# Editing a minibinder against a Simonsiella muelleri DUF1415 protein

The DUF1415 domain-containing protein from Simonsiella muelleri presents a site where acidic side chains lie among aromatic and aliphatic ones. A binder has to cover the nonpolar surface while leaving the carboxylates either paired or in water. All structures and binding effects described here are predicted by computation, and none has been measured.

Target sequence: MIDDKLIMNNMEIWLDKAVIGLNLCPFAKAPRVKDQIRIAISHAKHLDGFLEDLDNEIQMLLHTPANELETTLLVHAELFDDFFIFNDMLDIAEAALVDNQAEGIIQIAPFHPKFQFADTEADDITNYTNRSPYPTLHLIREDSIAKATQAFPDAAVIFERNMSVLQEMGQDGWDKMAIPNVSGCPLHKEKP

Starting binder, 64 residues: NRRKEAFNRELERLKRLYRKVYGEDSDPGVGDLDPDDPEDVEKFKALAALFPMFLFFYYLRKFP

The predicted pose of the binder on its target:
């Protein structure tokens, strides 16, 4: 059984070292420093229980001011190890936004240890923009996206820069950062 | 079909974000797009490029 303290610590290492440290999301540092990022861990044993947890997190984000809670990372370490099962859940999670009257207000962005873009091989380093230590739903306010876009009018540069950073770093550079990754590769699981 | 539904959902989100940033009367310059048409996929990517992109490419993740 994976301990909550371990999950929390691994998510914080990834957030601090990869997302912020490599500047993969330039807008993450401010809410991180202000303690406005909630990391919520679901212990649901089945999809229905996970969707109840998702409903609760959507409602919390809807009813909490952004200066208290900018964004939420909803994590589940056990149910969604298979990336394609995770993808099936994402379609249902999108329906939860409609059911909670959050469409147009909140968006969901996926992160997964085995995340893979459609036109890549599984070992393509550029997939690592979205490879979190555990399956994760990022609940994002649309107003936060709009403010970020207005503050940074050339957002396309972020995507191109992220690709270049990861390609120059390579797998060896990523491994040196010691960011936890619970991928299915036995060699990565065995290395400190 | 599942891929097309995800694509259309993301396109509507991008159009909505565009209007939030540039005004409700602004025109994102795209109508209906076909995810099987490479030119329409490029139009989708161009619209998405206006926003922090790695968070919004739901369509671009691999499906089985």
């Amino acid at each position: 059984m994976i301990d909550d303290k371990l999950i929390m610590n691994n998510m914080e290492i990834w957030l601090d070292k990869a997302v912020i440290g490599l500047n993969l999301c330039p807008f993450a540092k401010a809410p991180r420093v202000k303690d406005q990022i909630r990391i919520a861990i679901s212990h649901a044993k089945h999809l229905d229980g996970f969707l109840e947890d998702l409903d609760n997190e959507i409602q919390m984000l809807l009813h909490t001011p952004a200066n208290e809670l900018e964004t939420t990372l909803l994590v589940h370490a056990e149910l969604f190890d298979d990336f394609f099962i995770f993808n099936d859940m994402l379609d249902i999670a999108e329906a939860a936004l409609v059911d909670n009257q959050a469409e147009g207000i909140i968006q969901i962005a996926p992160f997964h240890p085995k995340f893979q873009f459609a036109d890549t091989e599984a070992d393509d380093i550029t997939n690592y923009t979205n490879r979190s230590p555990y399956p994760t739903l990022h609940l994002i306010r649309e107003d936060s996206i709009a403010k970020a876009t207005q503050a940074f009018p050339d957002a396309a540069v972020i995507f191109e820069r992220n690709m270049s950073v990861l390609q120059e770093m390579g797998q060896d550079g990523w491994d040196k950062m010691a960011i936890p990754n619970v991928s299915g590769c036995p060699l990565h699981k065995e290395k400190p | 079909n599942r891929r097309k539904e995800a694509f259309n959902r993301e396109l509507e989100r991008l159009k909505r974000l565009y209007r939030k940033v540039y005004g409700e009367d602004s025109d994102p310059g795209v109508g209906d797009l076909d995810p099987d048409d490479p030119e329409d996929v490029e139009k989708f990517k161009a619209l998405a490029a206006l926003f922090p992109m790695f968070l919004f490419f739901y369509y671009l993740r691999k499906f089985p």

The binder's first helix faces target Asp88, Asp91, Glu94, Glu142 and Asp143 with basic side chains, while its aromatic-rich C-terminal loop runs across the site. Each mutant is compared with the parent sequence, meaning the best design so far. Edited residues always belong to the binder.

## M53I

M53I puts a branched side chain in place of loop residue Met53, which has no lasting target contact. Predicted binding is essentially unchanged, and the edit is not kept. Ile53 reaches target Ile145, apparently too small an addition to matter alone.

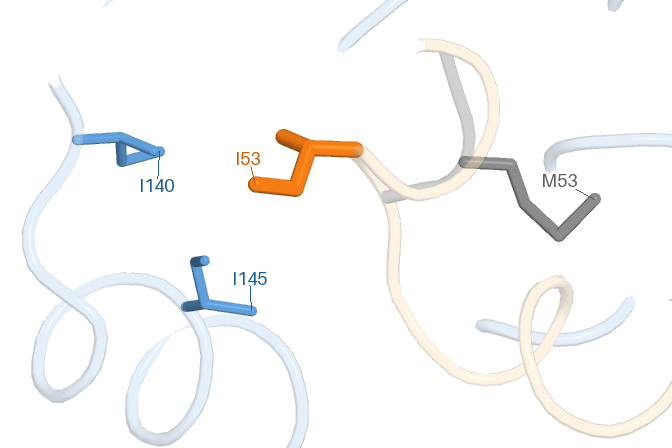
M53I near target Ile140 and Ile145, with the old binder overlaid on the new pose, the old side chain gray, the new one orange and target residues blue. These views use one predicted model apiece and draw its polar contacts as dashes; the text counts only contacts that most of the models share.

## F54V

Loop residue Phe54 rests against target Cys25, and F54V shrinks it. The predicted effect is neutral, so the parent sequence stays. Val54 meets target Phe111 instead, perhaps trading one nonpolar contact for a comparable one.

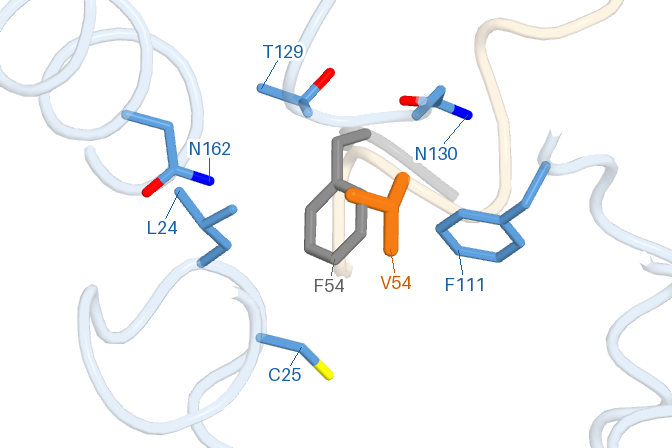
F54V with target Leu24, Cys25, Phe111 and Asn130.

## R16K/P52V/P64R

R16K alters a first-helix arginine that touches target Gly104 and pairs with Glu142. P52V and P64R replace loop prolines, the first lying against target Phe27 and Ala148, the second against Phe84. The result is a large predicted loss, and the edits are dropped. The mutant cannot be placed reliably on the target. Removing two prolines may loosen the loop, but no single edit can be blamed.

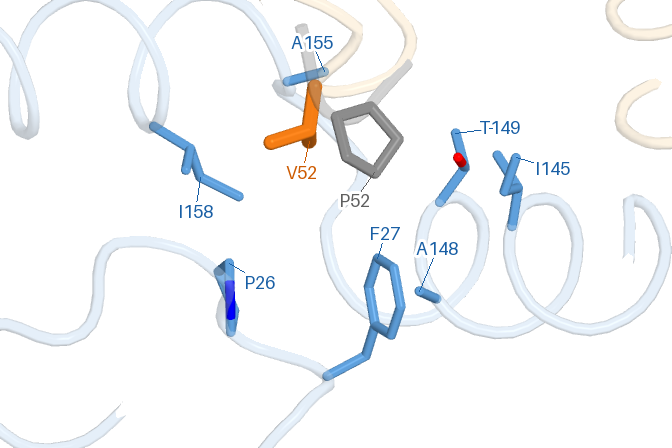
P52V with target Phe27, Ile145, Ala148 and Thr149.

## V21L/Y58N/K62T

V21L enlarges a first-helix residue that contacts target Ala146 and Thr149. In the loop, Y58N replaces a tyrosine with no regular partner, and K62T a lysine lying along target Phe84 and Gln116. The modelled interaction gets weaker, and the parent sequence stands. Leu21 adds target Gln150, Asn58 only grazes the surface, and Thr62 adds target Phe83 while keeping its backbone hydrogen bonds to Asn87 and Gln116. These contacts do not explain the loss.

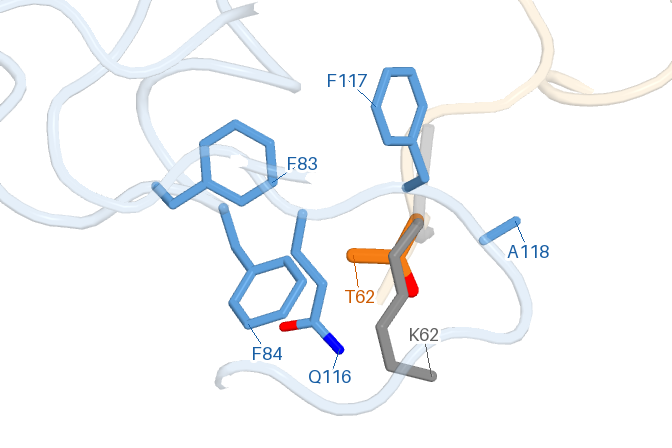
K62T with target Phe83, Phe84 and Gln116.

## L50M

L50M changes a second-helix leucine that skims target Thr149 and Ala155. Binding is expected to stay about level, and leucine is retained. Met50 also brushes target Ala156, and binder Phe54 picks up target His138. Position 50 seems too peripheral for this mild swap to count.

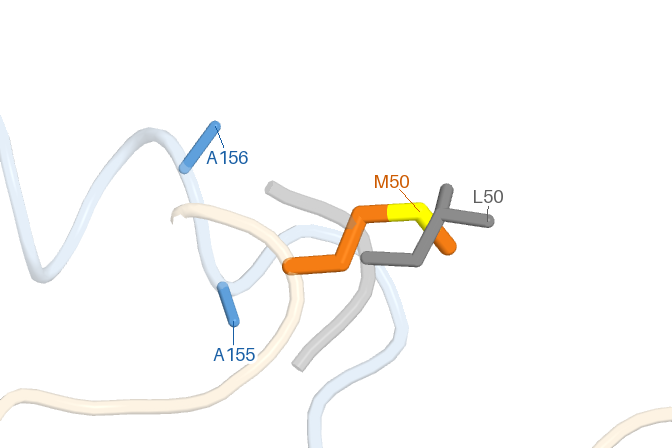
L50M with target Ala155 and Ala156.

## R2Y

R2Y removes a first-helix charge that pairs with target Asp88 and Asp91 and hydrogen-bonds to the Asn87 backbone. The modelled interaction hardly changes, and the edit is set aside. Tyr2 hydrogen-bonds to target Asp91, which loses its salt bridges to binder Arg9 and Arg61. These ion pairs may contribute little beyond the cost of shedding water.

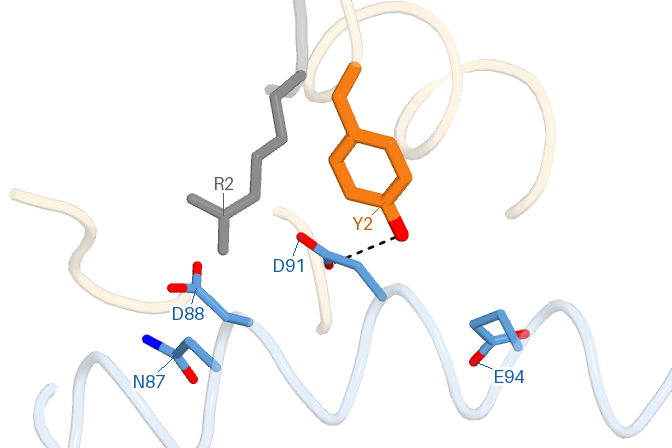
R2Y with target Asn87, Asp88 and Asp91.

## R61E

Loop residue Arg61 forms a salt bridge with target Asp91, hydrogen-bonds to Asn87 and lies against Leu90 and Phe115. Reversing its charge with R61E is expected to hurt, so arginine stays. Glu61 touches target Phe115 and Phe117 but makes neither polar link, and binder Leu60 loses its backbone bond to target Ala118. A carboxylate probably fits poorly so near target Asp91.

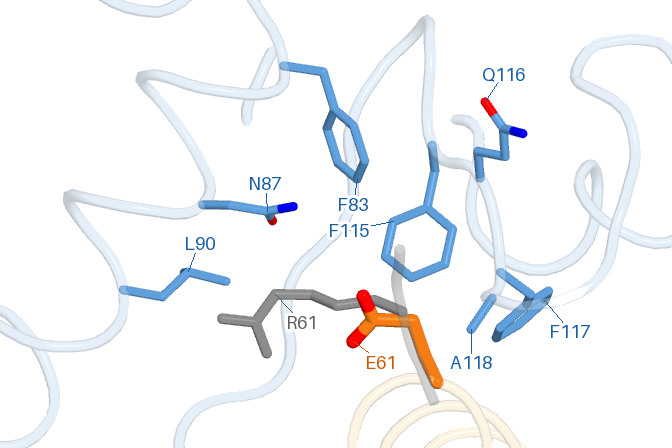
R61E with target Asn87, Leu90, Phe115 and Phe117.

## M53I/L55R/L60F

M53I returns at the unengaged Met53, alongside L55R and L60F in the same loop. Leu55 contacts target Phe111, and Leu60 shares a backbone hydrogen bond with target Ala118. Together the edits give a predicted gain, and this mutant becomes the parent sequence.

Ile53 now sits against target Phe27 and Ile145, Arg55 meets target Phe159, and Phe60 preserves the backbone bond. Binder Arg13 and Arg16 also gain salt bridges to target Glu103. Arginine's long chain and flat tip can lie against aromatic rings, which may help seat the loop. Since M53I alone is neutral, the gain likely needs at least one of the other edits.

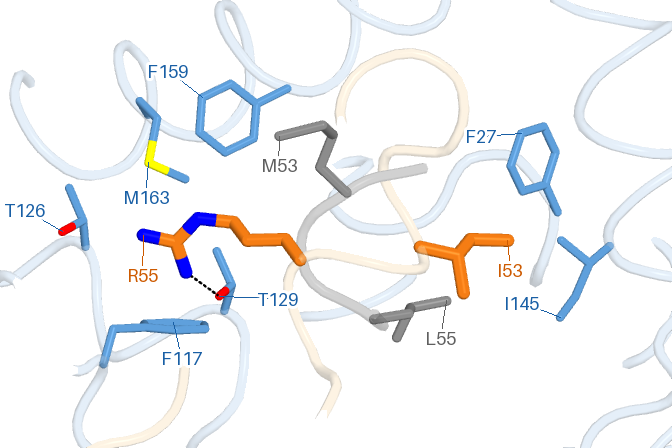
L55R and M53I with target Phe27, Phe117, Ile145 and Phe159, the old binder overlaid on the new pose.

## Y58S

In the new parent sequence, loop residue Tyr58 hydrogen-bonds to target Glu94 and leans on Pro110. With Y58S, the modelled interaction gets stronger, and the edit is carried forward. Ser58 scarcely reaches target Glu94, but binder Pro52 gains contact with target Ala148 and Thr149. Removing the ring may let the rest of the loop settle better.

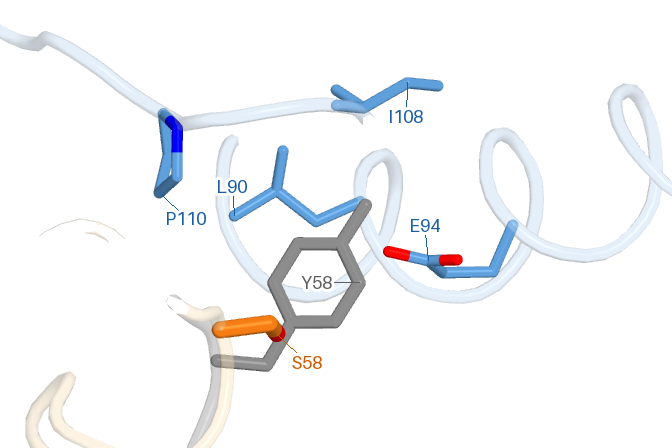
Y58S with target Leu90, Glu94, Ile108 and Pro110.

## R55G

R55G strips away a loop side chain that now contacts target Phe117, Phe159 and Met163 and hydrogen-bonds to Thr126. The predicted effect is negative, and Arg55 remains. Gly55 makes only glancing contacts, while binder Ile53 loses target Phe27. Glycine probably leaves the aromatic patch uncovered and makes the loop more mobile.

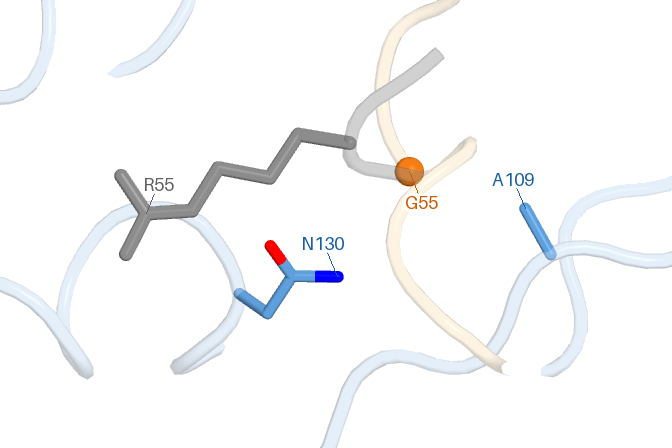
R55G with target Ala109 and Asn130, the old binder overlaid on the new pose.

## V21F

V21F places a ring on the first helix, where valine fits against target Ala146 and Thr149 and its backbone bonds to Gln150. This mutant is expected to be a much weaker binder and is discarded. Phe21 touches target Thr149 and Gln150 but loses Ala146 and the hydrogen bond, suggesting that the helices meet too closely for a bulky group.

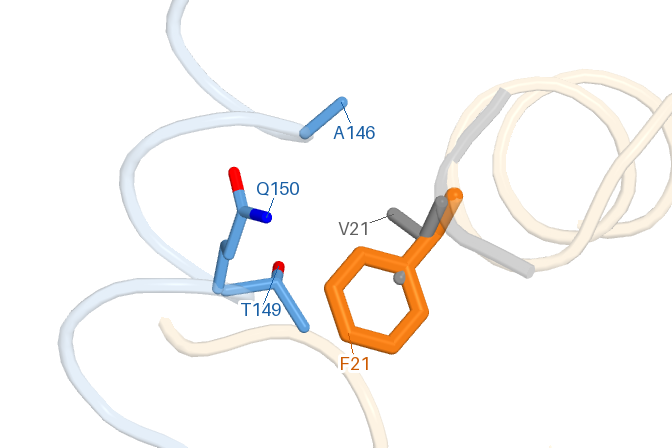
V21F with target Ala146, Thr149 and Gln150.

## R61F

R61F puts an aromatic ring where the loop arginine engages target Asn87, Leu90, Asp91 and Phe115. The predicted loss is large, and the parent sequence is unchanged. The binder shifts, leaving Phe61 in faint contact with target Gln116 and breaking both salt bridges to target Glu103. As with glutamate, the likely problem is that the replacement cannot supply arginine's combination of positive charge, hydrogen bonding and reach.

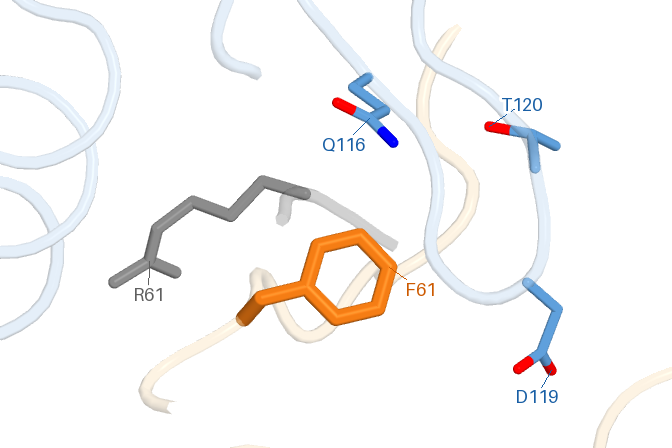
R61F with target Gln116, Asp119 and Thr120, the old binder overlaid on the new pose.

## F57N

Loop residue Phe57 only brushes target Gln107, and F57N makes it small and polar. The edit is expected to help and joins the parent sequence. Asn57 has no persistent partner, and binder Pro52 and Phe56 lose target Ala155 and Phe111, respectively. The contacts do not account for the gain, though asparagine may tolerate solvent better than an underused ring.

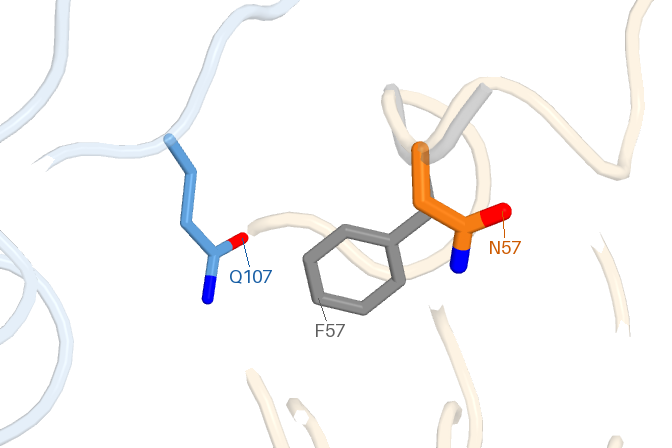
F57N with target Gln107.

## F51L

F51L trims the loop phenylalanine that rests on target Thr149. The modelled interaction gets much weaker, so Phe51 is kept. Leu51 hardly reaches that threonine, the binder moves, and its Pro52 and Arg55 lose target Ala148 and Phe117, respectively. The ring may brace the loop more than its modest contact suggests.

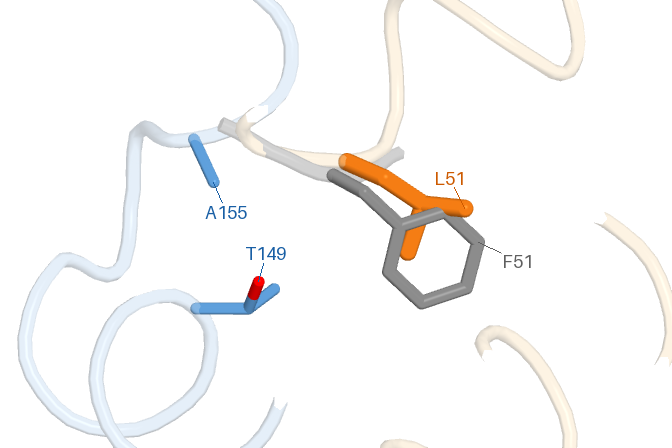
F51L with target Thr149 and Ala155.

## R2Q/R13M/F56L

R2Q and R13M neutralize first-helix arginines, one paired with target Asp88 and Asp91, the other with Glu94 and Glu103. F56L replaces a loop ring touching target Asn130. The predicted effect is strongly negative, and none is adopted. Gln2 hydrogen-bonds to the same aspartates, Met13 keeps only target Gln107, and Leu56 disengages. Given the neutral R2Y result, positions 13 and 56 are likelier causes, although neither is isolated.

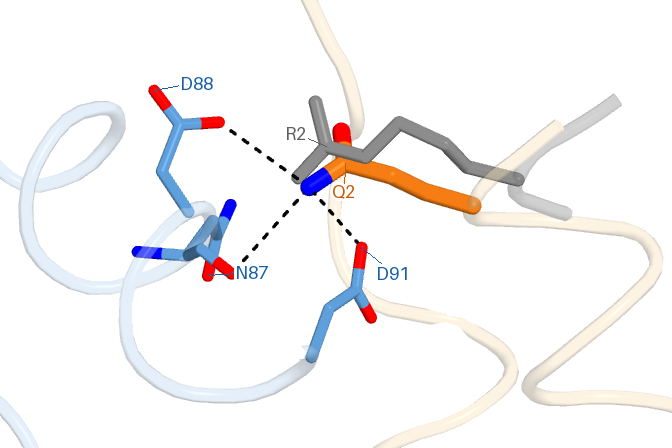
R2Q with target Asn87, Asp88 and Asp91.

## R13I/R16F/R61I

R13I and R16F in the first helix, with R61I in the loop, put nonpolar groups in place of arginines that between them pair with target Asp91, Glu94, Glu103 and Glu142. The combination is expected to hurt badly and is rejected. No dependable binding geometry emerges, plausibly because so many target acids lose their partners.

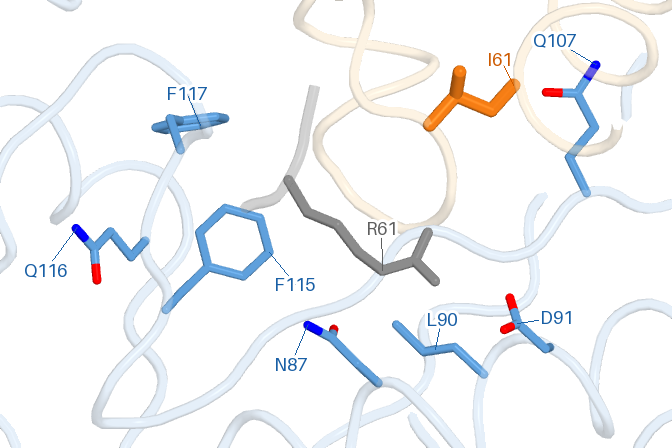
R61I with target Asn87, Leu90, Asp91 and Phe115, the mutant overlaid on the earlier design's pose.

## E10K

First-helix residue Glu10 sits near the like charge of target Glu94, and E10K makes it positive. A large predicted loss follows, so glutamate stays. The mutant has no well-defined placement, leaving no contacts to explain the result. One possibility is that Glu10 stabilizes its own arginine-rich helix, where lysine would add repulsion.

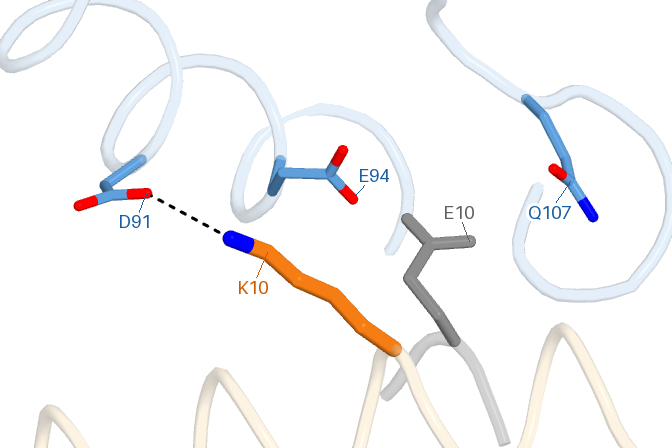
E10K with target Asp91, Glu94 and Gln107.

## M53I/L55R/F57N/Y58S/L60F and what the target favors

The best design carries these five loop edits. It is expected to be a much stronger binder than the starting design, and its interface is modelled with confidence.

Final sequence: NRRKEAFNRELERLKRLYRKVYGEDSDPGVGDLDPDDPEDVEKFKALAALFPIFRFNSYFRKFP

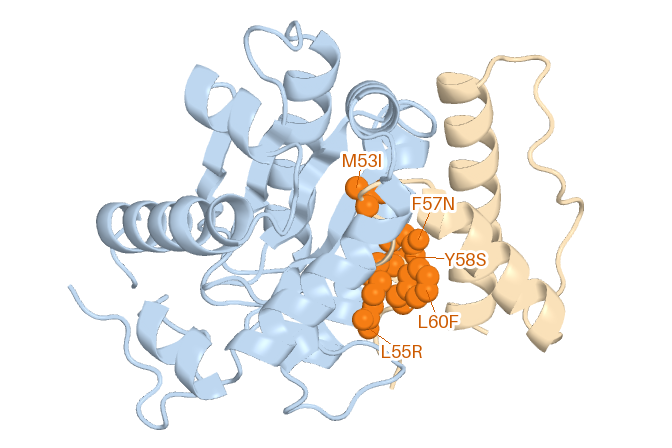
The final complex, with the target pale blue, the binder pale orange and side chains that differ from the start as orange spheres.

The predictions favor a basic first helix, with binder Arg9, Arg13, Arg16 and Lys20 facing target Glu94, Glu103, Glu142 and Asp143, although none of these binder positions is tested alone. The clearest preference is for Arg61, which links target Asn87 and Asp91 while covering Leu90 and Phe115. Beside it, the backbone at binder positions 60 and 62 hydrogen-bonds to target Ala118 and Gln116.

For packing, the predictions favor a compact Val21 and an aromatic Phe51 near target Thr149, and a long Arg55 against target Phe117 and Phe159, where it also pairs with Asp119 in the final design. Ile53 covers target Phe27 and Ile145, though it brings no predicted gain alone. Small polar residues are preferred at binder positions 57 and 58, while positions 2, 50 and 54 each tolerate the single edit tried.

The predictions argue against a ring at binder position 21, trimming 51 or 55, replacing Arg61 or removing several positive charges at once. They also favor keeping Glu10, despite its apparent charge mismatch with the target.